# Side chains at the interface of a nanobody and an archaeal ferric-chelate reductase

The target is an archaeal NAD(P)H-dependent ferric-chelate reductase, or possibly one domain of it.

Target sequence: MEKLYHLLYPMRVLLISSSHAGKDNIMPAAWVFPLSFDPPLFGAAISKKRFSYSLIHDSKAYAINTVASGMEKGMWLCGSKTGKDMDKFKEAGWKKENGKKTVLIADAPVSIECEVVDEYAAGDHIIFVGKAINVVKRREAKGLYHRGGEELEAI

The site takes in the N-terminal residues Lys3 to Val13, a strand around Pro28, the loop bearing Arg50, a helical stretch from Met75 to Ser80, and a loop from His146 to Glu150. The binder is a 124-residue nanobody that meets it mainly through CDR2 and CDR3.

Starting nanobody: QVQLVESGGGLVQAGDSLTLSCAASGRLSSFSRVGWFRQHPGKEREFVASILSRSRNTYYADSVKGRFTISRDDVKNMVYLQMNSLKPEDTAVYYCAAQRVADLDFGEEDIDYWGQGTQVTVSS

Predicted structure:
Amino acid sequence: MEKLYHLLYPMRVLLISSSHAGKDNIMPAAWVFPLSFDPPLFGAAISKKRFSYSLIHDSKAYAINTVASGMEKGMWLCGSKTGKDMDKFKEAGWKKENGKKTVLIADAPVSIECEVVDEYAAGDHIIFVGKAINVVKRREAKGLYHRGGEELEAI
Amino acid sequence: QVQLVESGGGLVQAGDSLTLSCAASGRLSSFSRVGWFRQHPGKEREFVASILSRSRNTYYADSVKGRFTISRDDVKNMVYLQMNSLKPEDTAVYYCAAQRVADLDFGEEDIDYWGQGTQVTVSS
Repeated sequence: MEKLYHLLYPMRVLLISSSHAGKDNIMPAAWVFPLSFDPPLFGAAISKKRFSYSLIHDSKAYAINTVASGMEKGMWLCGSKTGKDMDKFKEAGWKKENGKKTVLIADAPVSIECEVVDEYAAGDHIIFVGKAINVVKRREAKGLYHRGGEELEAI
Repeated sequence: QVQLVESGGGLVQAGDSLTLSCAASGRLSSFSRVGWFRQHPGKEREFVASILSRSRNTYYADSVKGRFTISRDDVKNMVYLQMNSLKPEDTAVYYCAAQRVADLDFGEEDIDYWGQGTQVTVSS
């Protein structure tokens, strides 16, 4: 079956970090979108088959981390290496920062920490509706956009 | 339409080496990412290794890192998995897997084409 979402490329790449019961994960994601200005809500569509799904569902929290040039190897690693026993922060060489409810990627230009306020089933994915509860802005950087395949562009 | 055919599986002793091959029926270079998964008896398929088409960057599951090496030959349309220092825990059916246009993730649900699998059995 053709993956129709490829027709929407280019898409902004983000890193979703999450934590529960002493386990952390980082997954690259392009299905992250703003939903509301007031209150500040975001959506993240995440497959129930991802390890991050269970962490987010159980903790009711996730963080949206922006991706800058120089983070591409870590990004691909987080998406290519699977397994709930892997330390993604160590493997990517990224420093972990503790947020109010979950973990943040200290190397990211911006982290937006979200508390899950709702979940909506959408086919094989769940949309986690997250209210921004903590924002850490560390530096200015161009956004990283995925054009399909290995094609990435900083804008 | 596209076929991936694995070969090179078999019965070996712990500590032995084995090379798996995957022949693609079309141009291998048309797939952004290819790799290997394995399935232990009664378990779901798990990621083993992958290689990207342009960058040639490789990624490995922690359980095989340092022992297994993935490579690809786009002229011969072959993907290889060199397995060294094999352990009984490596016993599984090994599957070749491909994405035509690489997604950000390379999990089982993200694979466009699967091979039929080849059995590797490592006796102690």

Residues are numbered sequentially along each chain, not by an antibody scheme. All structures and binding changes here come from computation, with nothing measured in the lab. Each round alters a nanobody residue or two in the baseline, the best design so far.

## CDR3 beside the Pro28 strand

Round 1 changes Asp105 to Gln. The aspartate lies against the target's Arg50 and forms a salt bridge with it. The substitution is predicted to improve affinity, and it enters the baseline. Gln105 gives up the salt bridge but stays against Arg50, packs on Pro28 and hydrogen-bonds to that proline's backbone. The nanobody's Asp103 and Glu109 also gain hydrogen bonds, to the target's Tyr9 and Ser47. Glutamine probably suits this spot because it is longer and can donate to a backbone carbonyl, which aspartate cannot.

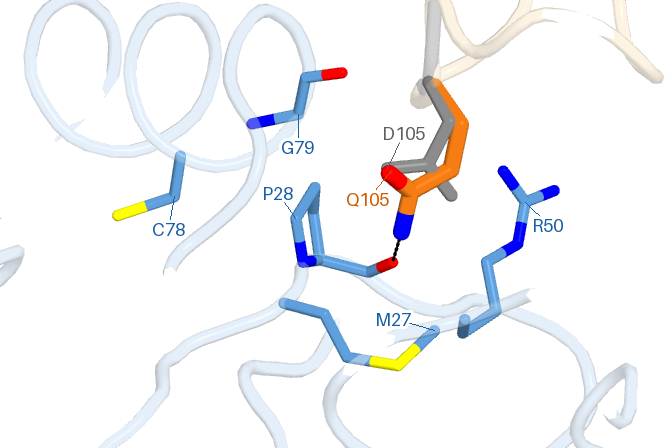
Asp105 to Gln near the target's Pro28 and Arg50, with the old side chain gray, the new one orange and target residues blue, as in all the close-ups. Each close-up shows one of several predicted models, with close polar atoms joined by dashes; the text follows the consensus of the predictions, so the two can differ.

Round 2 takes Leu104 to Ala. The leucine sits among the target's Val13, Pro28, Ala29, Met75 and His146. Modelled binding is severely impaired, so Leu104 stays. Alanine hydrogen-bonds to His146 through its backbone, but packs only on Pro28 and Met75. A methyl group likely leaves much of this mostly nonpolar pocket empty.

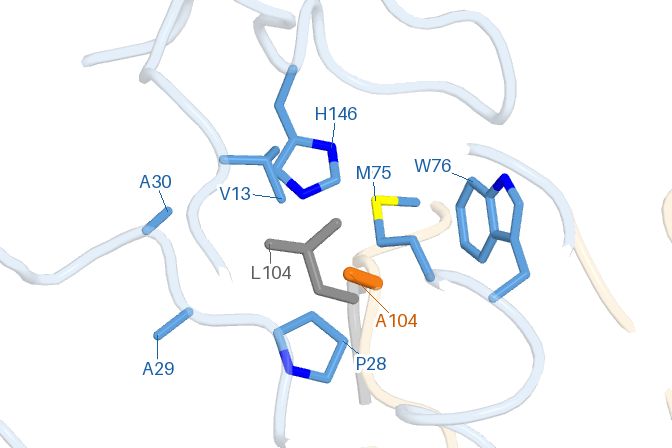
Leu104 to Ala, with the target's Val13, Pro28, Met75 and His146.

## CDR2 and CDR3 around Trp76 and the Glu150 loop

Round 3 changes Leu52 to Ile in CDR2, where the leucine touches the target's Trp76 and Glu150. The computed interface becomes much weaker, and the substitution is dropped. Ile52 keeps Glu150 but loses Trp76, while the nanobody's Leu104 shifts from Met75 toward Trp76. Isoleucine branches close to the backbone, which may cost it the reach this position needs.

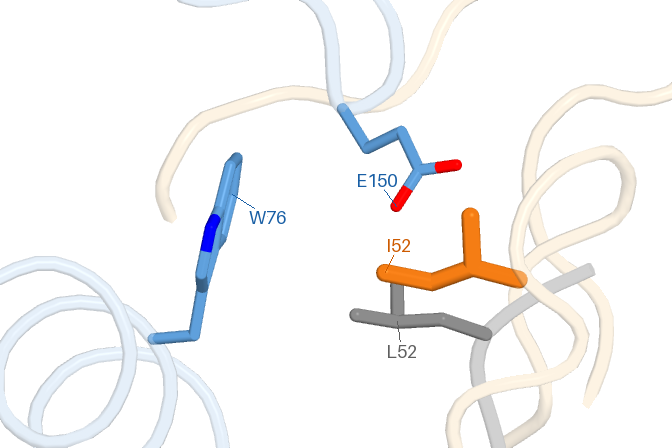
Leu52 to Ile, with the target's Trp76 and Glu150.

Round 4 turns Ser53 to Glu. The serine hydrogen-bonds through its backbone to the target's Glu150. In the prediction this appears neutral, and the baseline is unchanged. Glu53 retains the backbone bond while placing its negative charge near Glu150. That the like charges are tolerated suggests the side chain matters little here.

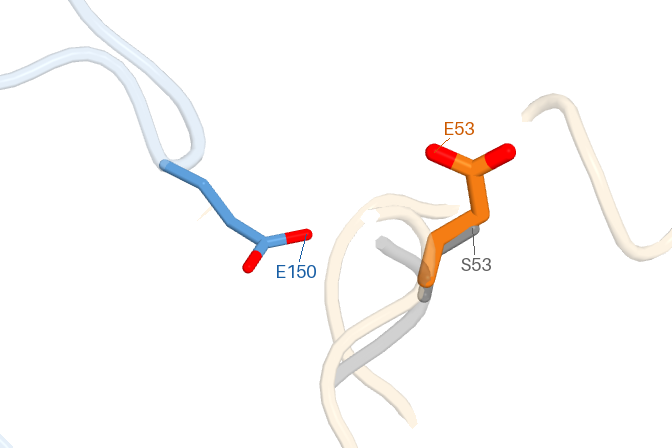
Ser53 to Glu, beside the target's Glu150.

Round 5 combines Ser53 to Asn with Ala102 to Leu. Ser53 has its backbone bond to Glu150, and Ala102, in CDR3, rests on the target's Gly149 with a hydrogen bond between their backbones. The double mutant is expected to bind more tightly and becomes the baseline. Asn53 only grazes Glu150. Leu102 packs on Trp76, Gly149 and Glu150, and its backbone now bonds to His146 and Gly148. Nearby, the nanobody's Leu104 picks up Trp76 and Gln105 picks up Met27. Added nonpolar packing is a plausible explanation, but neither substitution is tested alone, so neither can take the credit.

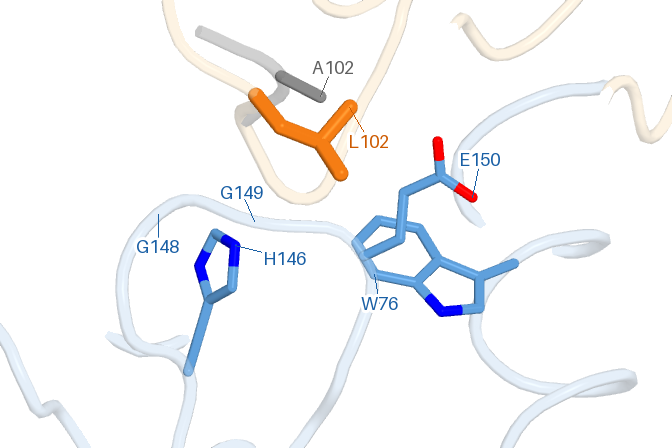
Ala102 to Leu, with the target's Trp76, His146, Gly148, Gly149 and Glu150.

Round 6 changes Val101 to Ile. The valine lies against the target's His6 and Gly148. Predicted affinity stays about the same, and valine is kept. Isoleucine touches the same residues, so its extra carbon seems to find nothing new to cover.

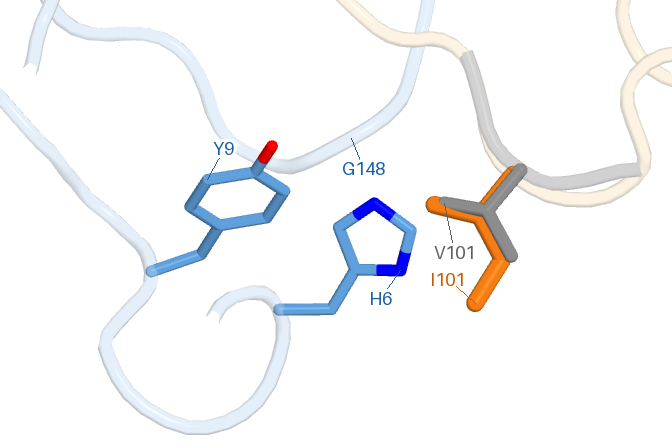
Val101 to Ile, with the target's His6, Tyr9 and Gly148.

Round 7 takes Leu52 to Met. In the current baseline, this leucine touches only the target's Glu150. Computed binding is improved, and Met52 is carried forward. Methionine spans both Glu150 and Trp76. Its long, unbranched chain probably reaches the indole ring more readily, which fits isoleucine's loss of that contact in round 3.

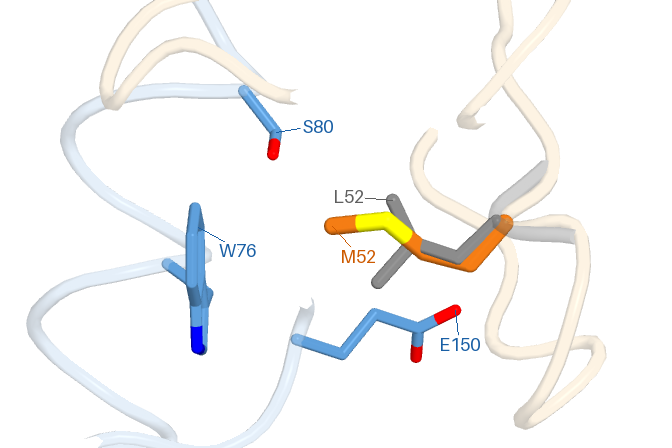
Leu52 to Met, with the target's Trp76, Ser80 and Glu150.

Round 8 changes Asn53 to Ile, replacing a residue in only marginal contact with the target's Glu150. The modelled interface is neither stronger nor weaker, so Asn53 remains. Ile53 has no lasting contact with the target. The nanobody's Arg54 and Leu102 lose backbone bonds to Glu150 and Gly148, while its Lys65 gains a salt bridge to Glu91. As in round 4, side chain 53 seems to contribute little.

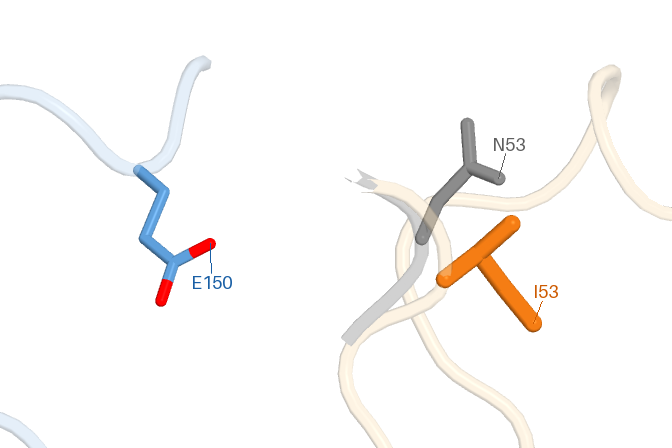
Asn53 to Ile, near the target's Glu150.

## CDR3 between the N-terminal residues, Pro28 and Gly79

Round 9 turns Leu104 to Ser. The leucine now contacts the target's Val13, Pro28, Ala29, Met75, Trp76 and His146. The change appears to compromise predicted binding badly and is discarded. The variant cannot be placed on the target with confidence, so its contacts are unknown. A small polar side chain presumably neither fills the pocket nor matches its character.

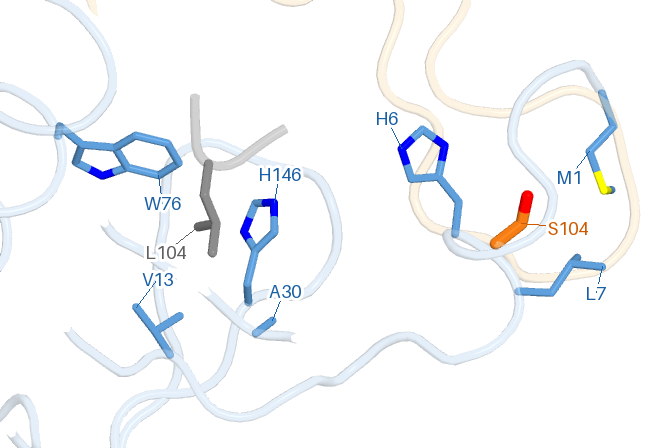
Leu104 to Ser, laid onto the earlier design's pose, with the target's Val13, Ala30, Trp76 and His146.

Round 10 changes Leu104 to Arg, in that same pocket. This mutant is expected to bind far less tightly than the baseline, which keeps its leucine. Arginine touches the target's Val13, Pro28 and Ala30, but loses Ala29, Met75, Trp76 and His146. Length evidently does not replace fit, and a charge with no salt-bridge partner is probably costly here.

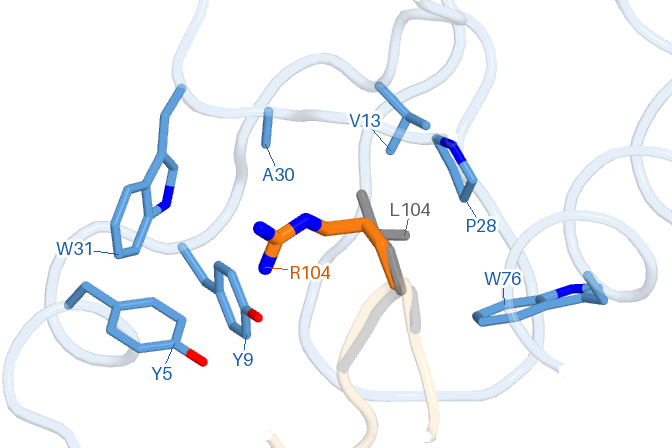
Leu104 to Arg, with the target's Val13, Pro28, Ala30 and Trp76.

Round 11 takes Phe106 to Leu. The phenylalanine's backbone hydrogen-bonds to the target's Gly79 and Thr82. Predicted affinity falls sharply, and Phe106 stays. Leu106 keeps the bond to Gly79 but loses the one to Thr82, and the nanobody's Leu102 loses its bond to Gly148. These backbone contacts do not readily explain so large a drop. The phenyl ring may help hold CDR3 in shape.

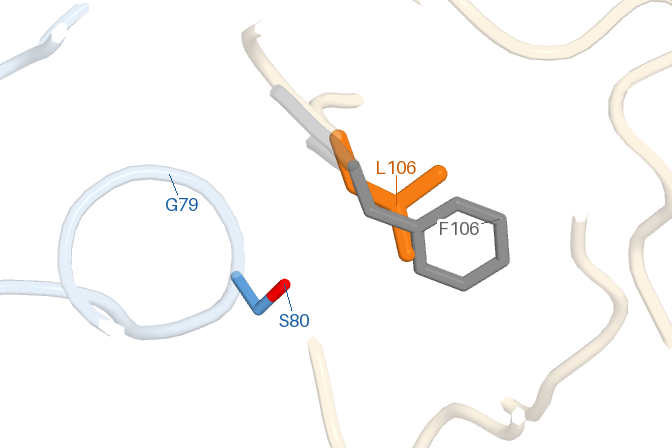
Phe106 to Leu, with the target's Gly79 and Ser80.

Round 12 changes Gln105 to Tyr. The glutamine packs on the target's Met27, Pro28, Arg50 and Gly79 and bonds to the Pro28 backbone. Binding is impaired in the model, so glutamine is retained. Tyrosine packs on the same residues but lacks the hydrogen bond. Aspartate lacked it too, which supports the inference that this bond is part of glutamine's advantage.

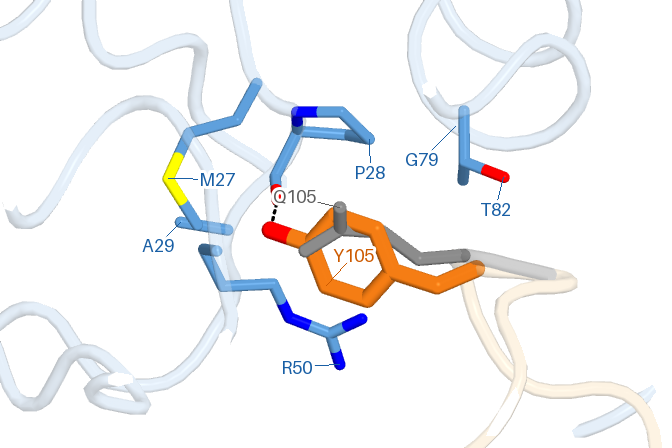
Gln105 to Tyr, with the target's Met27, Pro28, Arg50 and Gly79.

Round 13 turns Phe106 to His, again at the residue whose backbone meets the target's Gly79 and Thr82. The interface is computed to be much weaker, and the baseline stands. No reliable placement emerges for this variant. Taken with round 11, the result suggests that the position needs a large nonpolar ring, which neither leucine nor the smaller, more polar histidine supplies.

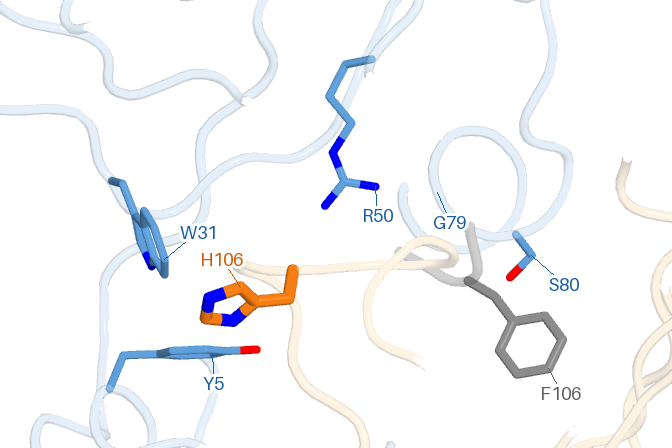
Phe106 to His, laid onto the earlier design's pose, with the target's Arg50, Gly79 and Ser80.

Round 14 combines Gln105 to Glu with Asp112 to Met. Gln105 packs around the target's Pro28 and bonds to its backbone, while Asp112 forms a salt bridge with the target's Lys3. The pair appears to undermine predicted binding severely, and neither is adopted. The position of the bound nanobody becomes uncertain. Glutamate cannot donate the bond to Pro28 and methionine cannot form a salt bridge, so either or both could be responsible.

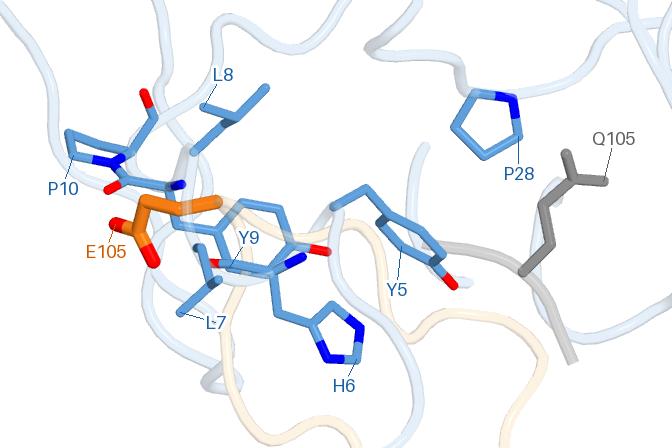
Gln105 to Glu, laid onto the earlier design's pose, with the target's Tyr5, Tyr9 and Pro28.

Round 15 changes Leu104 to Tyr, in the pocket running from the target's Val13 to Trp76. The mutant is expected to bind much more weakly, so leucine remains. Tyrosine touches Val13, Pro28, Ala30 and His146 but loses Ala29, Met75 and Trp76. The neighboring Asp103 of the nanobody also loses its salt bridge to Lys3 and its packing on Tyr5. The rigid ring probably fits poorly and disturbs the adjoining loop.

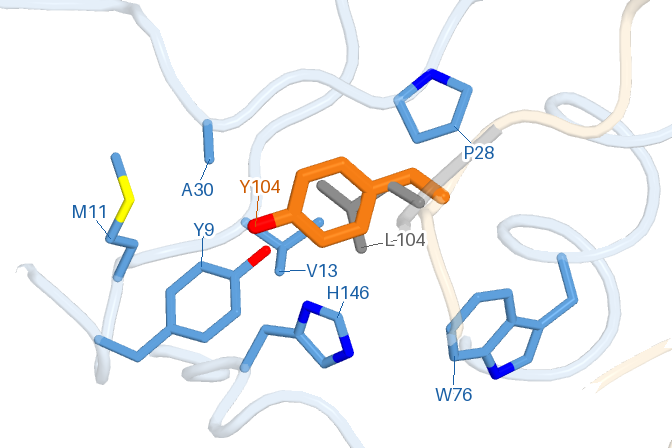
Leu104 to Tyr, with the target's Val13, Pro28, Ala30, Trp76 and His146.

Round 16 takes Asp103 to Gln. The aspartate forms a salt bridge with the target's Lys3, packs on Tyr5, and hydrogen-bonds to Tyr5, His6 and Tyr9. Predicted affinity is essentially unchanged, and Asp103 is kept. Glutamine rests on Lys3 and preserves only the bond to Tyr5, and the nanobody's Leu102 and Asp110 lose backbone bonds. The contacts do not explain the tolerance well, although polar bonds often add little net stability when water can replace them.

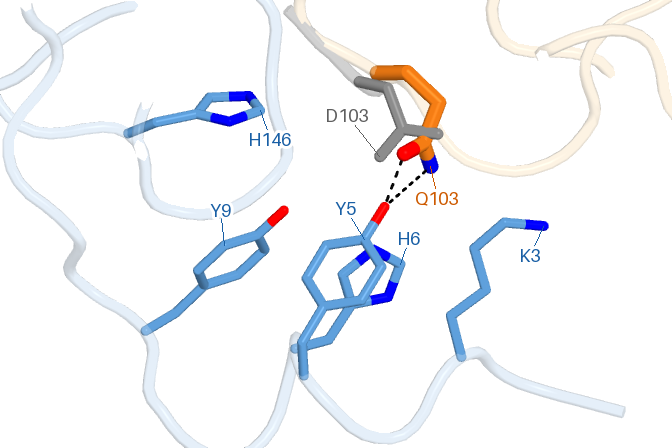
Asp103 to Gln, with the target's Lys3, Tyr5, His6 and Tyr9.

## The whole interface

The best design is the baseline from round 7, carrying Leu52 to Met, Ser53 to Asn, Ala102 to Leu and Asp105 to Gln. It is predicted to bind far better than the starting nanobody, with a confidently modelled interface.

Final nanobody: QVQLVESGGGLVQAGDSLTLSCAASGRLSSFSRVGWFRQHPGKEREFVASIMNRSRNTYYADSVKGRFTISRDDVKNMVYLQMNSLKPEDTAVYYCAAQRVLDLQFGEEDIDYWGQGTQVTVSS

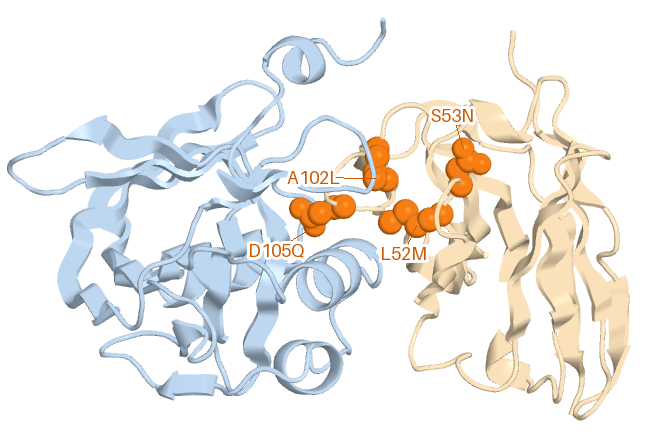
The final complex, with the target pale blue, the nanobody pale orange and the side chains that differ from the start as orange spheres.

The predictions favor a binder built around CDR3 positions 104 to 106. They call for leucine at 104 to fill the pocket lined by the target's Val13, Pro28, Met75 and Trp76, glutamine at 105 to bond to the Pro28 backbone, and phenylalanine at 106, perhaps to support the loop. They also favor nonpolar packing on Trp76, from methionine at 52 and possibly from leucine at 102, which was tested only together with Asn53. Binder positions 53, 101 and 103 tolerate the alternatives tried.

The choices that fare poorly in these predictions are small, charged or aromatic replacements at 104, isoleucine at 52, aspartate or tyrosine at 105, leucine or histidine at 106, and the pairing of Glu105 with Met112.